# Changing a nanobody against a DUF4258 protein, step by step

The target is a DUF4258 domain-containing protein from a Verrucomicrobiota bacterium, and the sequence used may be one domain of it.

Target: MKPVYFSHHVAQRMIERGTNRQELERAIRHGRQVPAKAGKVAFRLNLRFEQIWKGKYYGTKQVMAVVSEKADRFVVVTALTFYF

Starting nanobody: QVQLVESGGGSVQAGGSLRLSCAASGSTSSIDIMAWFRQAPGKGREGVAVINDEPLYRDAVKGRFTISQDNAKNTLYLQMNSLKPEDTAMYYCAAIDLDRVGDGGDFEDWINYWGQGTQVTVSS

The site spans helices, strands and loops. It includes a hydrophobic stretch of strand (Met64, Val66, Leu80, Phe82, Phe84) and many positively charged side chains (Arg13, Arg17, Arg32, Lys37, Lys40, Arg44, Lys54, Lys56).

All structures and effects on binding here are a model's predictions, not measurements. Numbering runs sequentially along each chain, without an antibody scheme. Each step changes the baseline, the best nanobody so far, and only improvements carry forward.

## Step 1: valine 50 to leucine

Val50, in the binder's CDR2 loop, rests against the target's Phe84. What does one more carbon do?

Result: Leucine is superior by the score and enters the baseline. It reaches both Phe82 and Phe84, and the binder's Phe107 now meets the same two rings. The longer side chain probably fills out a shared hydrophobic cluster.

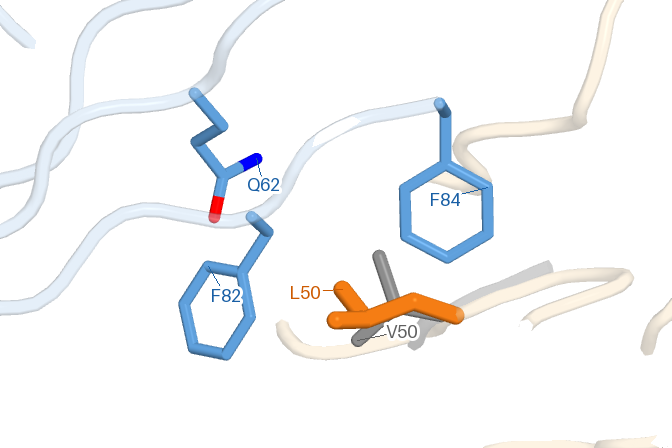
Valine 50 to leucine near Gln62, Phe82 and Phe84, with the old side chain gray, the new one orange and target residues blue. Dashes in these pictures mark polar contacts in a single prediction; the text goes by what most predictions agree on, which may be fewer bonds.

## Step 2: aspartate 53 to asparagine, tyrosine 57 to aspartate

In CDR2, Asp53 forms salt bridges with the target's Arg32 and Arg44, while Tyr57 only grazes its Phe84. What happens when the negative charge moves from 53 to 57?

Result: The pair is predicted to be severely damaging and is dropped. The model finds no reliable placement for the binder, so there are no new contacts to interpret. Either change could be responsible.

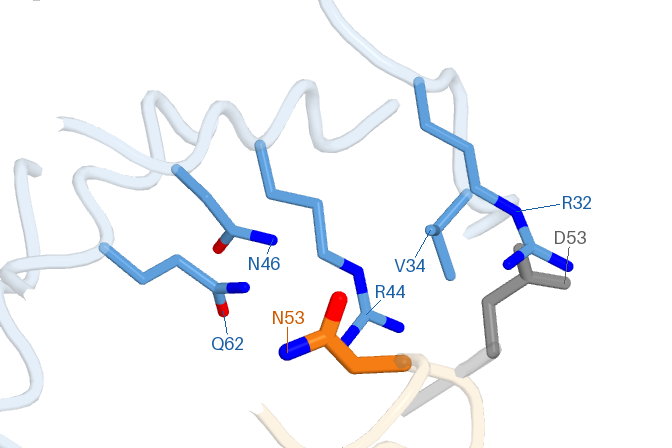
Aspartate 53 to asparagine, with the target's Arg32, Arg44 and Asn46.

## Step 3: glycine 104 to aspartate

The backbone of Gly104, in CDR3, hydrogen-bonds to the target's Arg17. Can an acidic side chain make use of that arginine?

Result: This design is inferior by the score, so glycine stays. Asp104 hardly touches Arg17, and the binder loses its salt bridges from Glu46 to the target's Lys56 and from Asp106 to its Lys54. The loop may need a backbone shape that comes easily only to glycine.

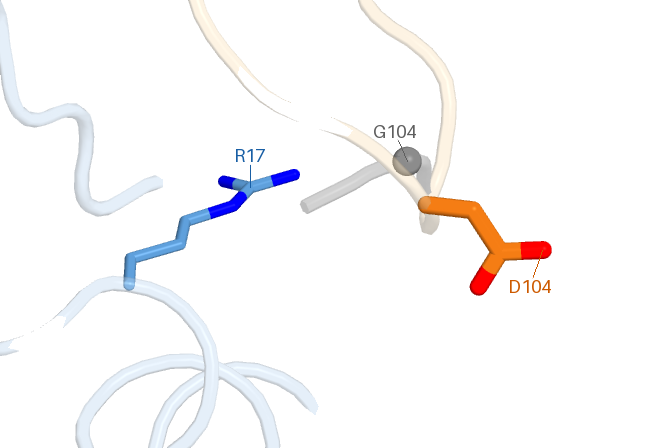
Glycine 104 to aspartate, beside the target's Arg17.

## Step 4: glutamate 54 to arginine, aspartate 103 to asparagine

Glu54 in CDR2 pairs with the target's Arg32 and Arg44, and Asp103 in CDR3 lies against its Arg13. How does the binder fare without these two acids?

Result: Together the changes are predicted to be damaging, and neither is kept. Asn103 makes a backbone hydrogen bond to Arg13, while Arg54 puts positive charge beside Arg32 and Arg44. Repulsion in place of salt bridges is a plausible cause, though neither change is tested alone.

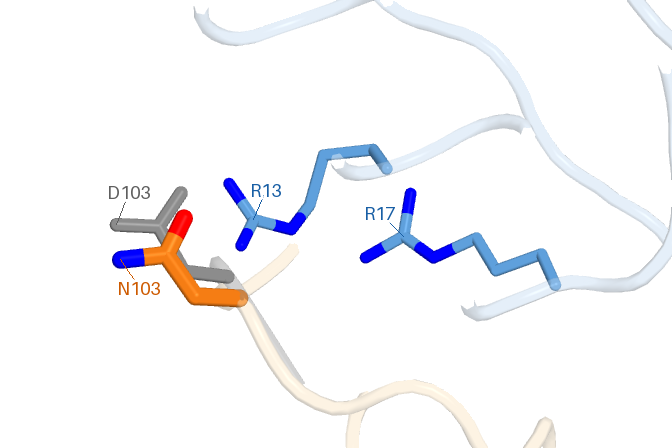
Aspartate 103 to asparagine, with the target's Arg13 and Arg17.

## Step 5: phenylalanine 107 to leucine, tryptophan 110 to glutamine

In CDR3, Phe107 contacts the target's Phe82 and Phe84, and Trp110 covers its Arg17, Leu80, Thr81 and Phe82. Can smaller side chains do these jobs?

Result: The variant is inferior by the score and is set aside. Leu107 still meets both phenylalanines. Gln110 hydrogen-bonds to the Thr81 backbone but gives up tryptophan's broad packing, and one bond may not repay that loss.

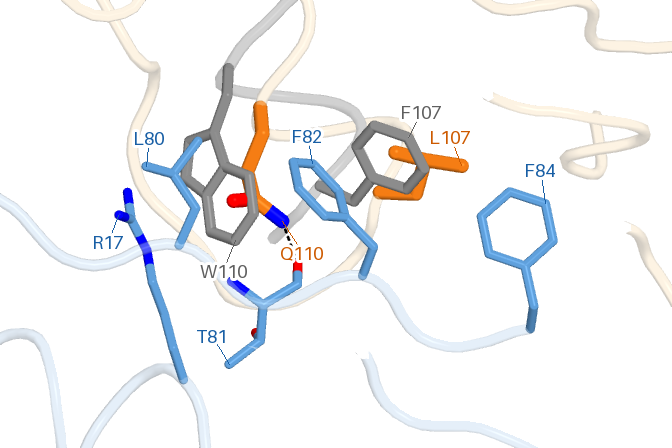
Tryptophan 110 to glutamine and phenylalanine 107 to leucine, near the target's Arg17, Leu80, Thr81, Phe82 and Phe84.

## Step 6: glycine 105 to tryptophan, tryptophan 110 to leucine

Gly105 in CDR3 brushes the target's Glu16, Arg17 and Lys54, while Trp110 spans Arg17, Leu80, Thr81 and Phe82. What if the big ring sits at 105 instead?

Result: The model predicts damage, and the baseline stands. Trp105 lies against Glu16 and Lys54 and hydrogen-bonds to Glu16, but the binder's Asp106 loses its salt bridge to Lys54. Leu110 reaches only Leu80 and Phe82. Either loss could outweigh the gains.

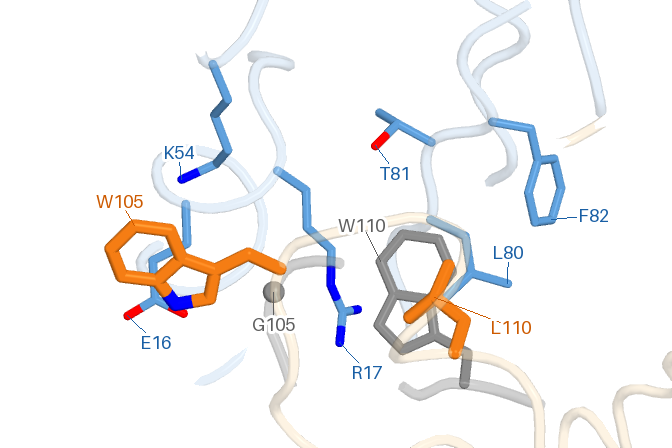
Tryptophan 110 to leucine and glycine 105 to tryptophan, with the target's Glu16, Arg17, Lys54, Leu80 and Phe82.

## Step 7: phenylalanine 107 to tryptophan

The binder's Phe107 sits against the target's Phe82 and Phe84. How does a larger ring fit?

Result: Tryptophan is inferior by the score and is not kept. It retains both contacts and adds a hydrogen bond to the target's Tyr83 backbone, while the binder's Asp99 stops packing against Lys37. These contacts do not clearly explain the decline, though crowding is possible.

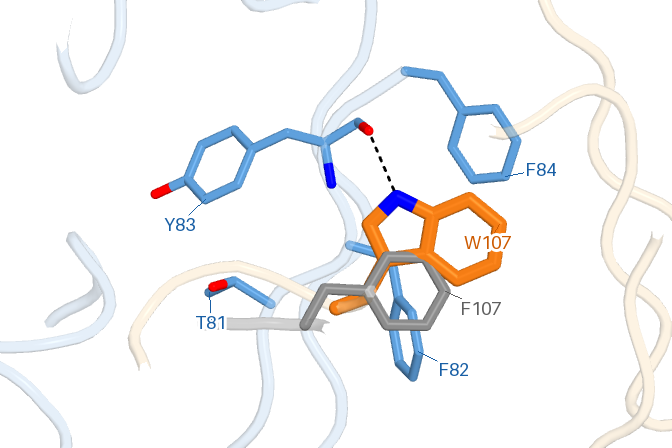
Phenylalanine 107 to tryptophan, beside the target's Phe82, Tyr83 and Phe84.

## Step 8: leucine 50 to tryptophan

Leu50 in CDR2 touches the target's Phe82 and Phe84. What does more bulk do here?

Result: The change is predicted to be highly damaging, so leucine remains. Trp50 touches both rings, but its binder neighbours lose contacts: Asn52 with the target's Gln62, Leu56 with Thr60, and Phe107 with Phe84. The indole seems to push them out of place.

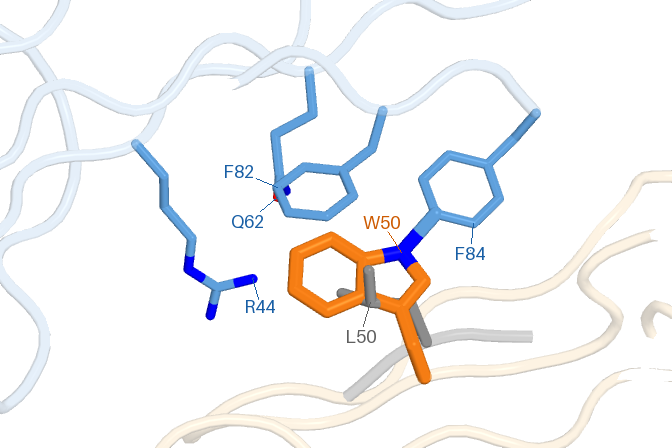
Leucine 50 to tryptophan, among the target's Arg44, Gln62, Phe82 and Phe84.

## Step 9: leucine 50 to alanine, arginine 58 to methionine

Leu50 bridges the target's two phenylalanines, and Arg58, also in CDR2, sits near the like charge of its Lys56. What follows from trimming one and neutralizing the other?

Result: This pair is far inferior by the score and is discarded. Ala50 touches only Phe84, Met58 just skims that ring, and the binder's Leu98 loses the target's Val66. A gap in the hydrophobic cluster is a likely cost, but methionine's share is unknown.

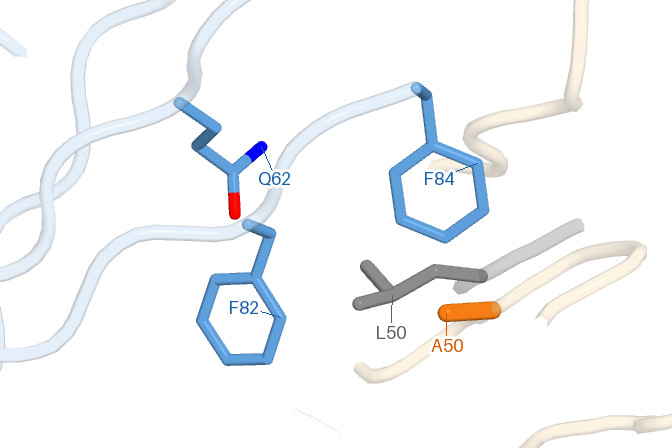
Leucine 50 to alanine, with the target's Gln62, Phe82 and Phe84.

## Step 10: aspartate 53 to glutamine, arginine 58 to alanine

Asp53 still pairs with the target's Arg32 and Arg44, and Arg58 is still close to its Lys56. What if both CDR2 charges go?

Result: The combination is predicted to be advantageous, and both changes join the baseline. Gln53 settles against the target's Val34 and Pro35, while Ala58 makes only slight contact with Phe84. New packing, relief of repulsion with Lys56, or both may help. The Asp53 salt bridges appear dispensable, so their loss may not explain step 2.

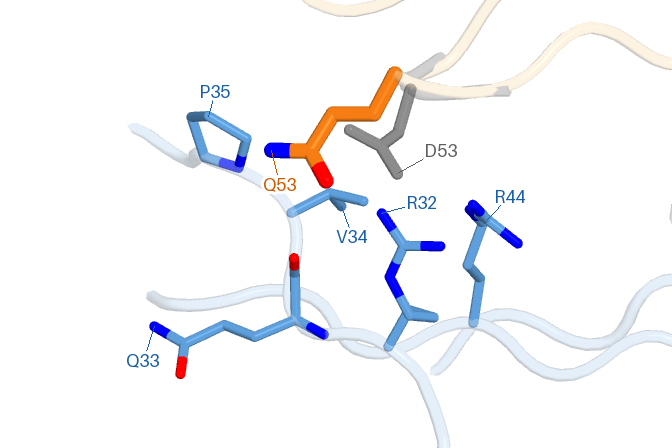
Aspartate 53 to glutamine, near the target's Arg32, Val34, Pro35 and Arg44.

## Step 11: phenylalanine 107 to methionine, tryptophan 110 to tyrosine

Phe107 meets the target's Phe82 and Phe84, and Trp110 lies across its Arg17, Leu80, Thr81 and Phe82. How do a flexible chain and a smaller ring compare?

Result: The pair is superior by the score and is carried forward. Met107 keeps both phenylalanine contacts. Tyr110 preserves tryptophan's packing partners and adds hydrogen bonds to Thr81, including to its backbone. Combining packing with bonding may be the benefit, although methionine could also contribute.

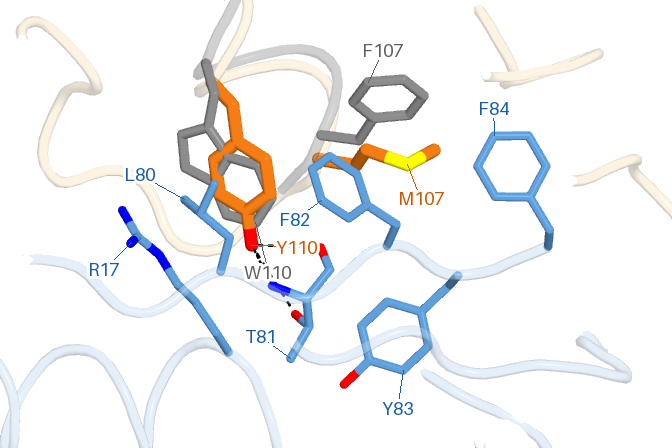
Tryptophan 110 to tyrosine and phenylalanine 107 to methionine, with the target's Arg17, Leu80, Thr81, Phe82 and Phe84.

## Step 12: aspartate 59 to phenylalanine, isoleucine 96 to tryptophan

Asp59 in CDR2 lightly touches the target's Tyr57, Gly59 and Phe84, and Ile96 in CDR3 presses on its Phe82. Is there room for two more rings?

Result: Heavy damage is predicted, and both changes are dropped. Phe59 meets Tyr57 and Trp96 meets Phe82, but the binder shifts. Its Leu98 loses the target's Val66, Val101 loses Leu80, and Asp99 loses its salt bridge to Lys40. The added bulk probably forces the move.

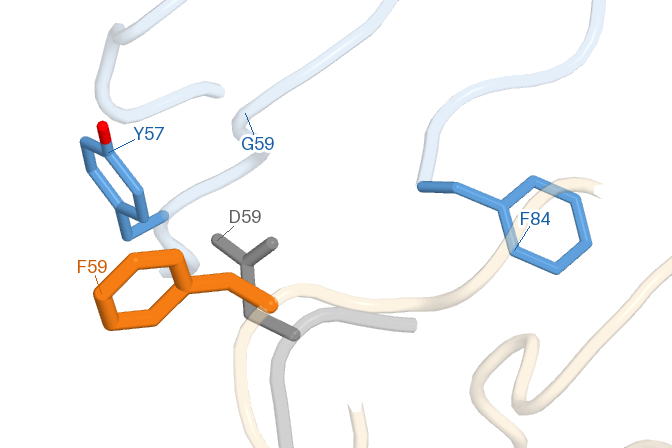
Aspartate 59 to phenylalanine, near the target's Tyr57, Gly59 and Phe84.

## Step 13: tyrosine 110 to arginine

Tyr110 in CDR3 covers the target's Arg17, Leu80, Thr81 and Phe82 and hydrogen-bonds to Thr81. Can arginine, another hydrogen-bond donor, stand in?

Result: Arginine is far inferior by the score, so tyrosine stays. No trustworthy arrangement of the complex emerges. Losing the ring while bringing positive charge toward Arg17 is a plausible reason.

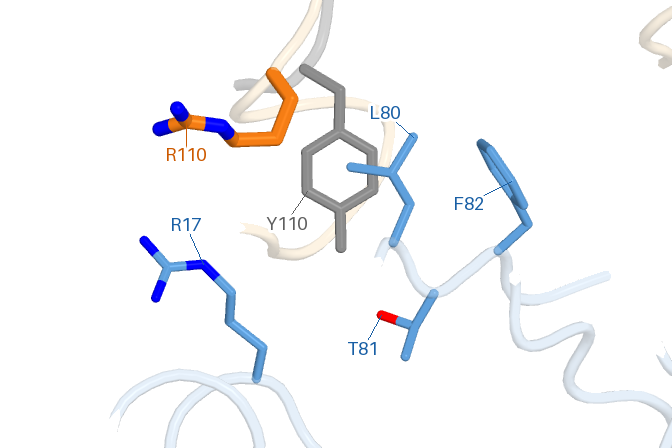
Tyrosine 110 to arginine, with the target's Arg17, Leu80, Thr81 and Phe82.

## Step 14: leucine 50 to glutamate

Leu50 rests on the target's Phe82 and Phe84. With so much positive charge on the target, how does an acid fare here?

Result: Glutamate is predicted to be very damaging and is not adopted. It hydrogen-bonds to the target's Gln62 and touches Phe84, but loses Phe82 and forms no salt bridge. Placing an unpaired charge among hydrophobic groups is probably costly.

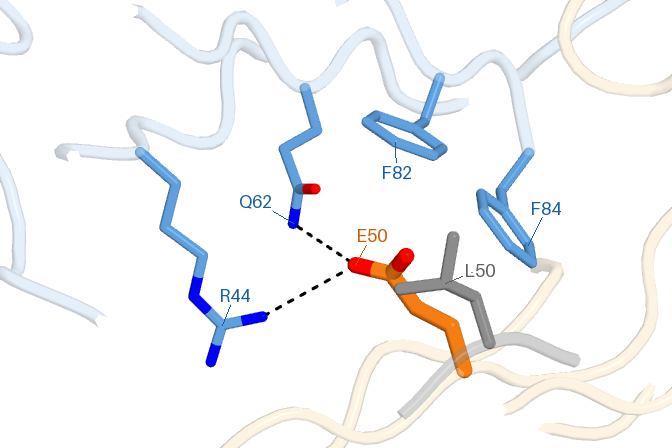
Leucine 50 to glutamate, among the target's Arg44, Gln62, Phe82 and Phe84.

## Step 15: asparagine 52 to aspartate, glutamine 53 to alanine

In CDR2, Asn52 lies against the target's Arg44, makes a backbone hydrogen bond with it and also bonds to Gln62. Gln53 contacts the target's Val34. What do an acid and a shorter neighbour offer?

Result: The design is inferior by the score, leaving the baseline as it is. Asp52 gains a salt bridge to Arg44 but loses both hydrogen bonds, and Ala53 scarcely reaches Val34. The new bridge apparently cannot offset the combined losses.

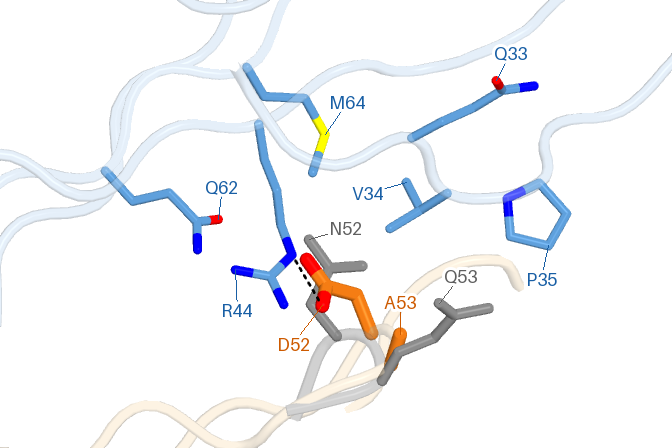
Asparagine 52 to aspartate and glutamine 53 to alanine, with the target's Val34, Arg44 and Gln62.

## Step 16: aspartate 59 to asparagine

The binder's Asp59 only skims the target's Tyr57, Gly59 and Phe84. Does its charge matter?

Result: Asparagine is predicted to be tolerated, with about the same score, so the baseline keeps aspartate. The same light contacts persist, suggesting that this charge contributes little.

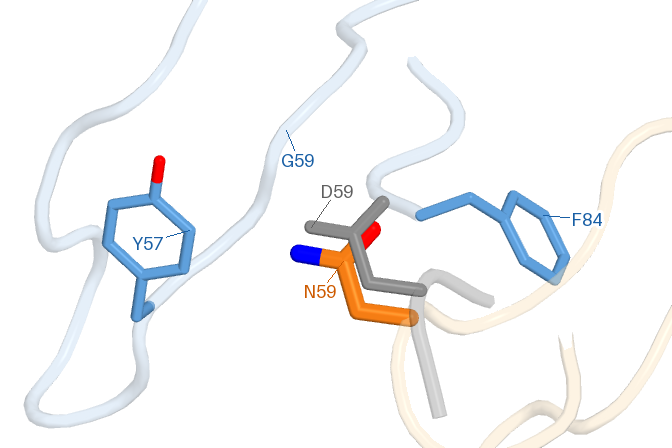
Aspartate 59 to asparagine, beside the target's Tyr57, Gly59 and Phe84.

## Step 17: serine 30 to alanine

Ser30 in CDR1 makes a backbone hydrogen bond with the target's Lys37. Does its hydroxyl play a part?

Result: The two designs are roughly level by the score, and serine stays. Ala30 makes the same bond, as expected for a contact that needs no hydroxyl.

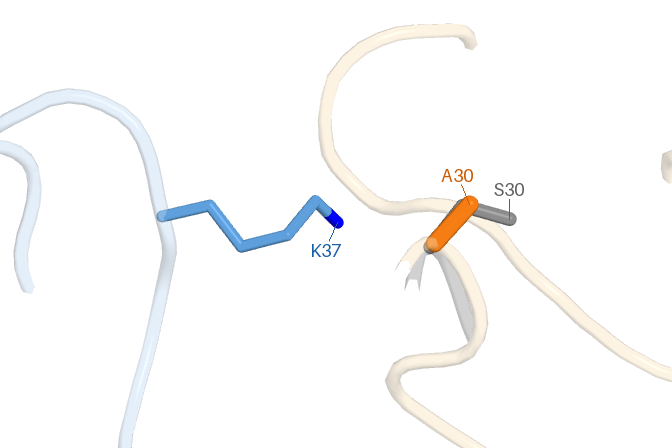
Serine 30 to alanine, next to the target's Lys37.

## The final design and what this target wants

The best design comes from step 11. It carries Leu50, Gln53, Ala58, Met107 and Tyr110, has a confidently predicted interface, and is far superior to the start by the score.

Final nanobody: QVQLVESGGGSVQAGGSLRLSCAASGSTSSIDIMAWFRQAPGKGREGVALINQEPLYADAVKGRFTISQDNAKNTLYLQMNSLKPEDTAMYYCAAIDLDRVGDGGDMEDYINYWGQGTQVTVSS

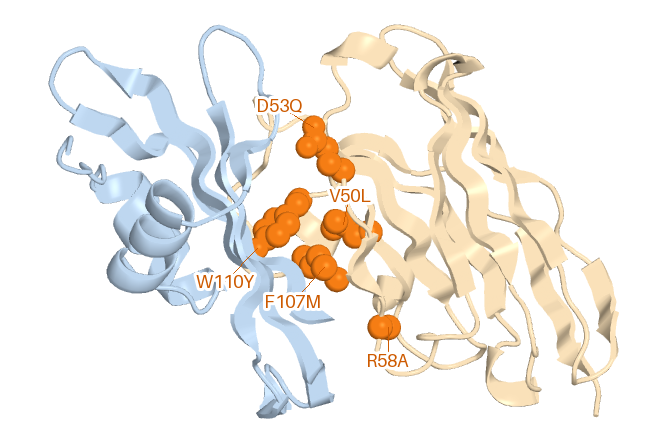
The final complex, with the target pale blue, the binder pale orange and side chains that differ from the start as orange spheres.

The predictions favor well-sized hydrophobic side chains over the target's Phe82 and Phe84. The binder's Leu50 and Met107 touch both rings, supported by Ile33, Leu56 and Ile96. At binder position 110 they favor an aromatic ring, with tyrosine, introduced alongside Met107, also bonding to the target's Thr81.

Around this core, the modelled binder meets positive charges with acids: Asp32, Asp97 and Asp99 at the target's Lys37, Glu54 at Arg32 and Arg44, Glu46 at Lys56, and Asp106 at Lys54. Yet acids are not favored everywhere. The best design has glycine at 104 and neutral amides at 52 and 53, together with a small, uncharged residue at 58.

The predictions argue against tryptophan at binder positions 50 and 107, an acid at 50 or 104, and arginine at 110. From paired changes, they also caution against shrinking Leu50, placing positive charge at 54 and adding rings at both 59 and 96.